Interviewer: How does a nanobody grip a surface where greasy helical side chains lie among charges of both signs, next to a stretch of exposed backbone? That is the problem posed by this dynein light chain from Oomycota.

The target sequence: MRGKVSSKTVVYAEDMTEPMLDKVTTLAKDAFQLQITAGKTFSSIADFIRRNMEKEYGRGWNCVVGNSFGAFVTHEIKTYVYFSVTFGVSILLWKT

The starting nanobody: QVQLQESGGGLVQAGGSLRLSCAASGSISGIKSMGWYRQAPGKEREFVATIFWSGSTDYADSVKGRFTISRDNAKNTVYLQMNSLKPEDTAVYYCAVLRSSSYSSDELERYWGQGTQVTVSS

This is the structural model for those sequences.
Amino acid sequence: MRGKVSSKTVVYAEDMTEPMLDKVTTLAKDAFQLQITAGKTFSSIADFIRRNMEKEYGRGWNCVVGNSFGAFVTHEIKTYVYFSVTFGVSILLWKT
Amino acid sequence: QVQLQESGGGLVQAGGSLRLSCAASGSISGIKSMGWYRQAPGKEREFVATIFWSGSTDYADSVKGRFTISRDNAKNTVYLQMNSLKPEDTAVYYCAVLRSSSYSSDELERYWGQGTQVTVSS
């Protein structure tokens, strides 16, 4: 089977270190491969990102994946990002 | 352009273990992930496990805690260790590779193996 997966990273807002942002964008890109290849839901994708951030940076991570949403969250310093890696889908990730 | 060779399938009793292997050859530069899918008679092919070249892994809920996917860093070979096997794990298991297109790094191509039969008797 051959298919197209277009990925483009756009960061809308962040309070995050460069190494952490690199990790987050890699996780998001991996997660969206699962949507295309395995039919994973947005909530499963959010959980994948959350669990892998937890492994590396400790507990307390939260993730929202959706087409369009408004959100305001309290987060620890340097643990917030609002971004996209695929057209039409946004990701909000933060630690409390 | 990518050849996949699966091995390790067979007949095992419930509660037993098997280890599947899949070696990728040919146009293997640009691999993003390798994984396993399975198809039981009369059912659609379903996701089992994947390992990304970044090191992250994921599993279907039905196999979490029982199956482990791993990769040999020196080779383009992945393994699926299947423990605590159940009759409902009976299926043809297919290896799959996802790699970047030679034309664009934003395009992904998916290649399938021929499949290996796993049969779990009660």

Designer: It has to match each patch with suitable chemistry. Every structure and binding outcome here is computed, and none is measured. Numbering runs sequentially along each chain, not by an antibody scheme.

Interviewer: Take K32Y with F52V. In the binder, Lys32 grazes target Gln33, while Phe52 in CDR2 rests on target Asp30, Gln33, Leu34 and Phe48. Is this mutant affinity-enhancing, affinity-reducing or neutral?

Designer: Strongly affinity-reducing, by prediction. No reliable pose emerges. Valine may be too small to cover that patch, but the two mutations cannot be separated.

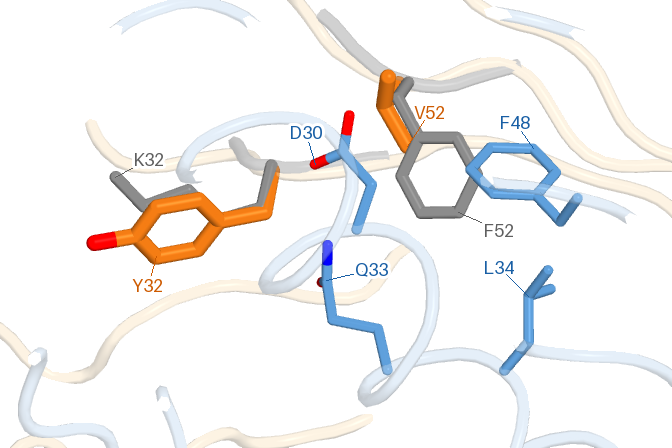
F52V and K32Y near target Asp30, Gln33, Leu34 and Phe48, with old side chains gray, new ones orange and target residues blue. Throughout, dashed lines are the polar contacts of just the one model drawn; a bond that most other predictions lack is treated as absent in the text.

Interviewer: Binder Ser56 touches target Phe48, and Leu108 in CDR3 touches target Val5 and Gln33. With S56N and L108W, would binding suffer?

Designer: No, it is predicted to improve, and this becomes the current lead. Asn56 contacts target Leu27 and Phe48 and hydrogen-bonds to Asp30. Trp108 spreads across target Met1 through Lys4, Ile36 and Thr37, pairing its backbone with Gly3. The broad ring plausibly ties strand to helix, though either mutation could supply the gain.

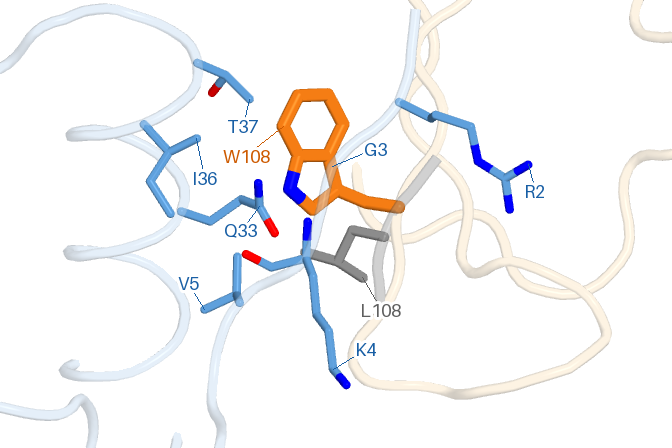
L108W with target Arg2 through Val5, Gln33, Ile36 and Thr37.

Interviewer: Binder Asp58 forms salt bridges with target Lys40 and Arg51 and touches Leu34 and Phe48. What is D58F likely to do, combined with F52I at the ring beside it?

Designer: Likely diminish binding sharply, with no dependable complex predicted. Both a charge and the ring at 52 are removed, and either loss might suffice.

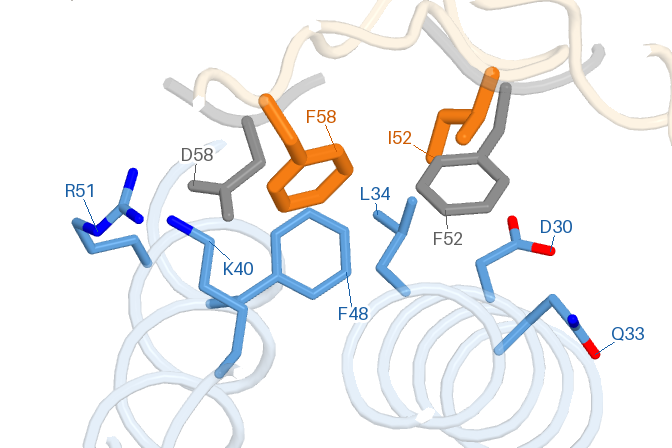
D58F and F52I with target Asp30, Gln33, Leu34, Lys40, Phe48 and Arg51.

Interviewer: I only have budget for mutants that improve binding. Binder Ser54 hydrogen-bonds to target Asp30. Does S54Q qualify?

Designer: It doesn't; predicted binding goes down. Gln54 lies against target Thr26 instead, and binder Asn56 trades its bond to Asp30 for one to Lys23. Binder Asp106 gains contact with target Ser7, but that doesn't compensate. Glutamine seems too long for the spacing at Asp30.

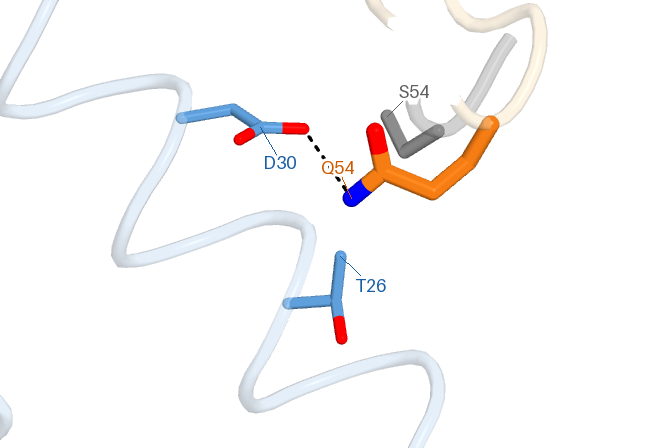
S54Q with target Thr26 and Asp30.

Interviewer: F52N with N56R changes the binder's ring over target Leu34 and Phe48, plus the asparagine bonded to Asp30. Is that a weaker or stronger partner?

Designer: Much weaker, it appears, as the prediction settles on no trustworthy pose. A small polar amide probably covers those hydrophobic residues poorly. Arginine's own effect stays unknown.

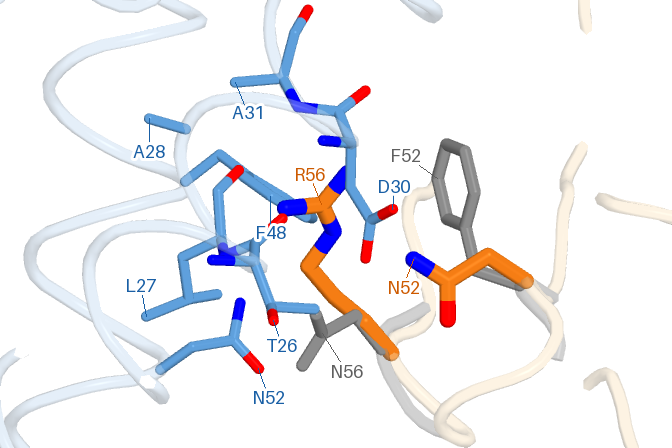
N56R and F52N on the earlier pose, near target Leu27, Asp30 and Phe48.

Interviewer: How does D58V look, at the binder aspartate paired with target Lys40 and Arg51?

Designer: Poor; modelled binding deteriorates. Val58 still touches target Leu34 and Phe48, but the salt bridges vanish. So do binder Tyr59's backbone bond to Lys40 and Trp108's contact with Thr37. Packing alone apparently cannot replace the negative charge.

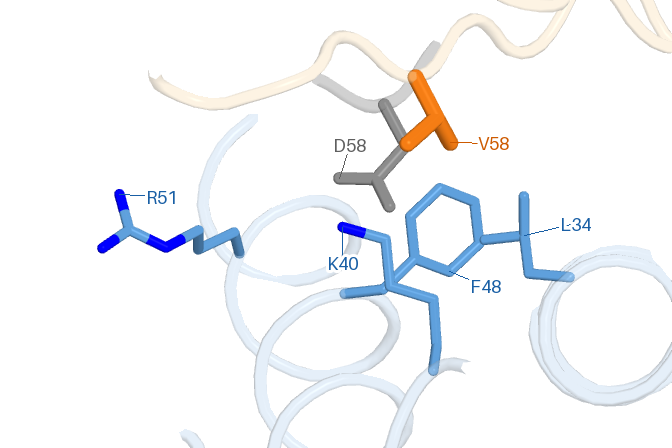
D58V with target Leu34, Lys40, Phe48 and Arg51.

Interviewer: Classify S54K, which replaces the binder hydroxyl bonded to target Asp30 with a positive charge.

Designer: Severely affinity-reducing in the model, with no credible pose. Lysine could pair with aspartate in principle, but taken with glutamine, this suggests the position needs a short side chain.

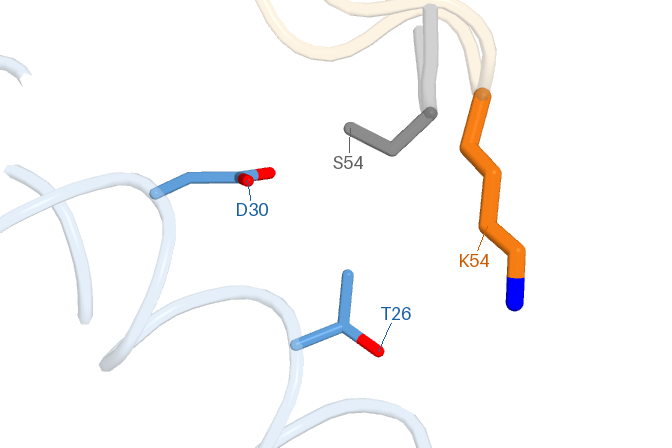
S54K with target Thr26 and Asp30.

Interviewer: Tyr103 in the binder's CDR3 has no lasting target contact. Would binding suffer with Y103P?

Designer: No, it is expected to hold steady, so the current lead stays. Proline makes no lasting contact either, which may explain the tolerance. Binder Asp106 gains a bond to target Ser7's backbone without evident benefit.

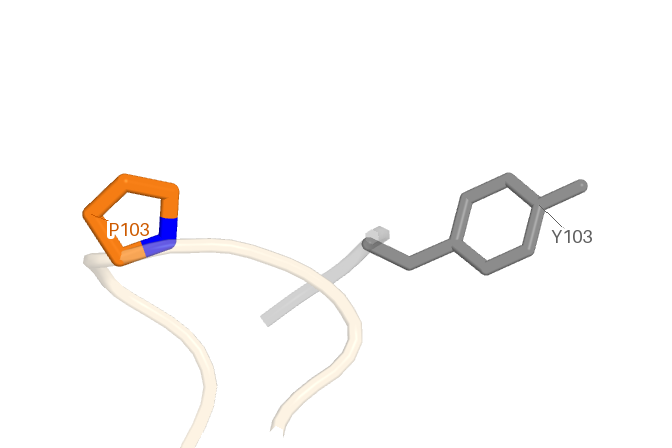
Y103P, with no target residue close enough to draw.

Interviewer: What is F52I likely to do alone, where the binder's ring covers target Asp30, Gln33, Leu34 and Phe48?

Designer: Likely diminish binding drastically; the prediction finds no convincing pose. This isolates position 52. Isoleucine is hydrophobic too, so the ring's size and flat shape probably matter.

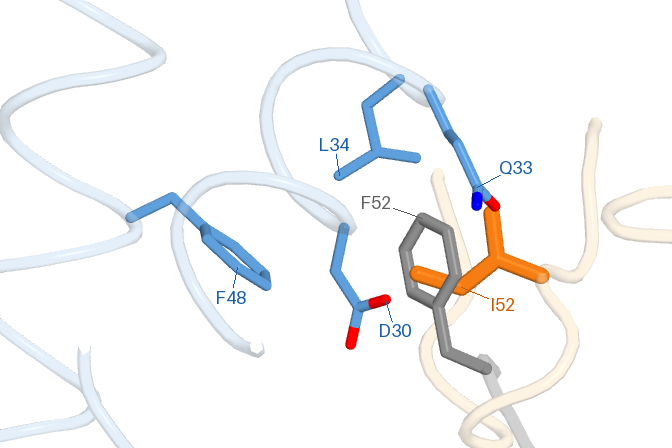
F52I with target Asp30, Gln33, Leu34 and Phe48.

Interviewer: Ser33 in the binder's CDR1 makes no consistent target contact. Does S33N earn a place in my budget?

Designer: It does; predicted binding rises greatly, making this the current lead. Asn33 hydrogen-bonds to target Gln33, presumably reaching where serine cannot. Binder framework Tyr37 adds a bond and packing with target Thr37, and Asp106 bonds to Ser7's backbone. The Tyr59 bond to target Lys40 and Trp108's contact with Thr37 disappear, so a wider resettling may contribute.

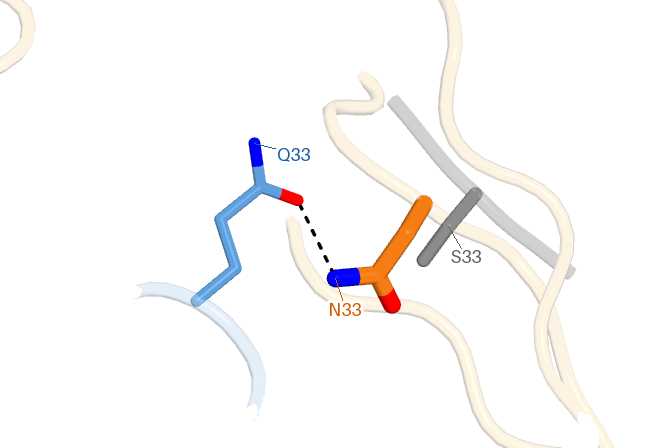
S33N with target Gln33.

Interviewer: Consider N33F with T50I. Binder Asn33 bonds to target Gln33, and Thr50 touches target Leu34. Weaker or stronger?

Designer: Far weaker, the prediction suggests. Phe33 leans on target Thr37 and cannot form the amide's bond, while Ile50 still touches Leu34. Binder Tyr37 loses a bond to Thr37 and its packing on Thr37 and Ala38. The new ring may crowd it out, but isoleucine could share the blame.

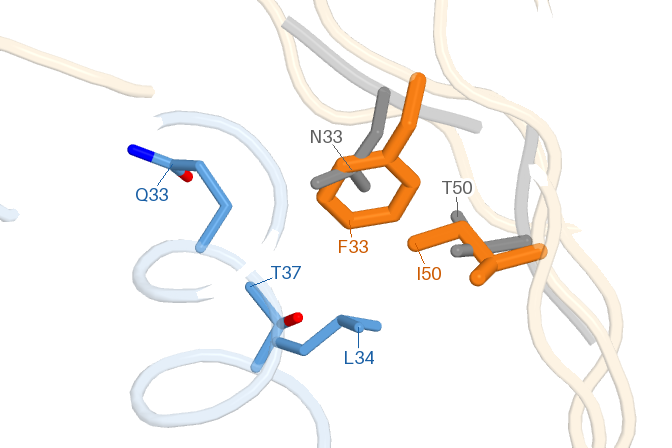
N33F and T50I with target Gln33, Leu34 and Thr37.

Interviewer: Ser105 in the binder's CDR3 only brushes target Ser7. How does S105R look?

Designer: Unremarkable, with predicted binding about unchanged, so it isn't kept. Arg105 finds no steady partner, and binder Tyr37 loses its packing on target Thr37. Position 105 seems peripheral.

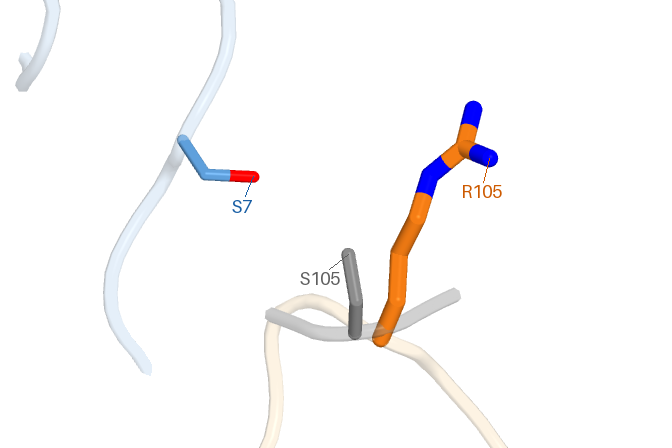
S105R with target Ser7.

Interviewer: Binder Glu107 lies against target Lys4. How would you classify E107Q?

Designer: Neutral, as computed, and the current lead stands. Gln107 keeps that contact, which evidently depends little on charge.

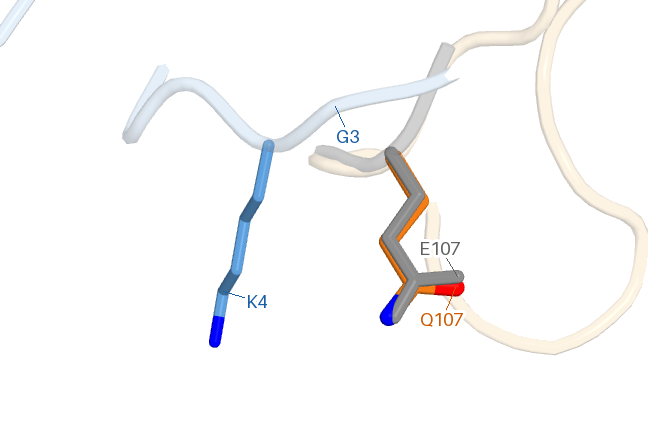
E107Q with target Gly3 and Lys4.

Interviewer: Arg110 in the binder's CDR3 pairs its backbone with target Met1, touches Thr37 and bonds to Thr37's backbone. Would R110L hurt binding?

Designer: No, modelled binding actually improves, and this is now the current lead. Leu110 keeps the Met1 pairing but leaves Thr37, and binder Tyr37 also loses its bond to that residue's backbone. Meanwhile, binder Leu98 gains contact with target Ile36. Leucine may help neighboring side chains pack, or removing a positive charge near the target's basic N-terminus may help.

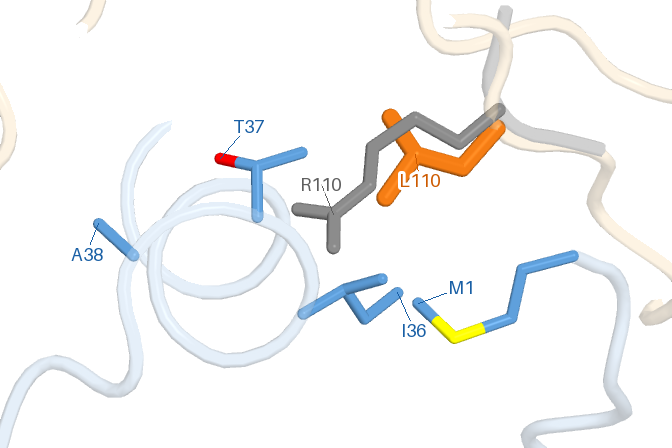
R110L with target Met1, Ile36, Thr37 and Ala38.

Interviewer: And L110G, at that leucine whose backbone pairs with target Met1: what is it likely to do?

Designer: Likely diminish binding, according to the model. The backbone bond survives, but binder Leu98 loses target Ile36. Glycine is uncharged too, so leucine seems to offer more than neutrality, perhaps by supporting that packing or restraining the loop.

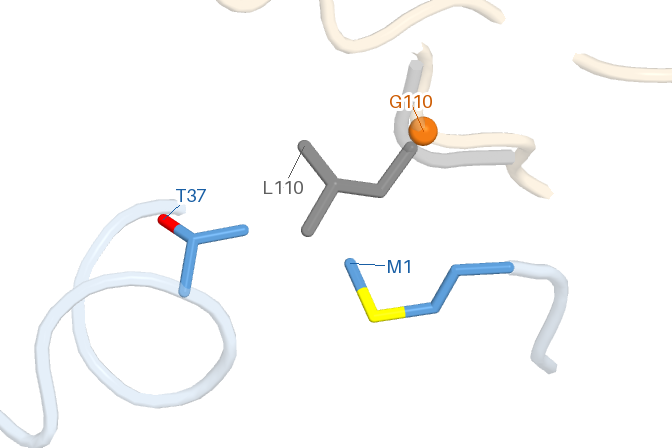
L110G with target Met1 and Thr37.

Interviewer: Binder Asp106 lies along target Lys4, Val5 and Ser6, pairs its backbone with Val5 and bonds to Ser7. Is D106E worth funding together with F52S, at the ring over target Leu34 and Phe48?

Designer: It isn't; predicted binding falls steeply, leaving no reliable pose. Losing the ring could explain that alone, as it does with isoleucine, so glutamate cannot be judged.

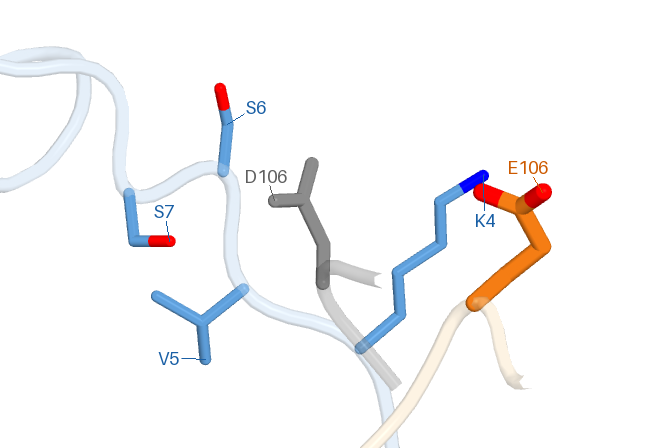
D106E on the earlier pose, with target Lys4, Val5, Ser6 and Ser7.

Interviewer: Which design comes out best overall?

Designer: The one carrying S33N, S56N, L108W and R110L. It is predicted to bind far better than the starting nanobody, with a confidently modelled interface.

Its sequence: QVQLQESGGGLVQAGGSLRLSCAASGSISGIKNMGWYRQAPGKEREFVATIFWSGNTDYADSVKGRFTISRDNAKNTVYLQMNSLKPEDTAVYYCAVLRSSSYSSDEWELYWGQGTQVTVSS

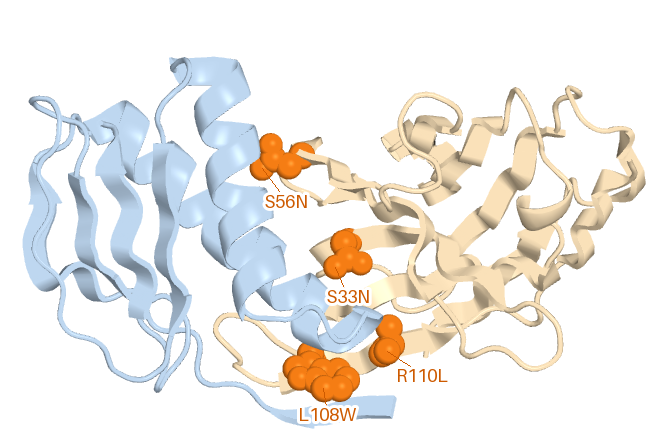
The final complex, with the target pale blue, the binder pale orange and the changed side chains as orange spheres.

Interviewer: So what does this target want from a binder?

Designer: On the helical face, the predictions favor a phenylalanine at binder position 52, covering target Leu34 and Phe48. Around it they favor compact polar partners: Asn33 for target Gln33, Ser54 and Asn56 for target Asp30, and acidic Asp58 for target Lys40 and Arg51. Binder framework Tyr37 and Phe47 add contacts, though their alternatives are untested.

Along the target's N-terminus, they favor backbone pairing through binder Asp106, Trp108 and Leu110, with leucine preferred to arginine or glycine at 110. Trp108 also reaches target Ile36, but its benefit is seen only together with Asn56. Binder positions 103, 105 and 107 tolerate the changes tried.

The predictions argue against giving up the ring at 52, lengthening the side chain at 54, removing the charge at 58, or combining bulky hydrophobic residues at 33 and 50.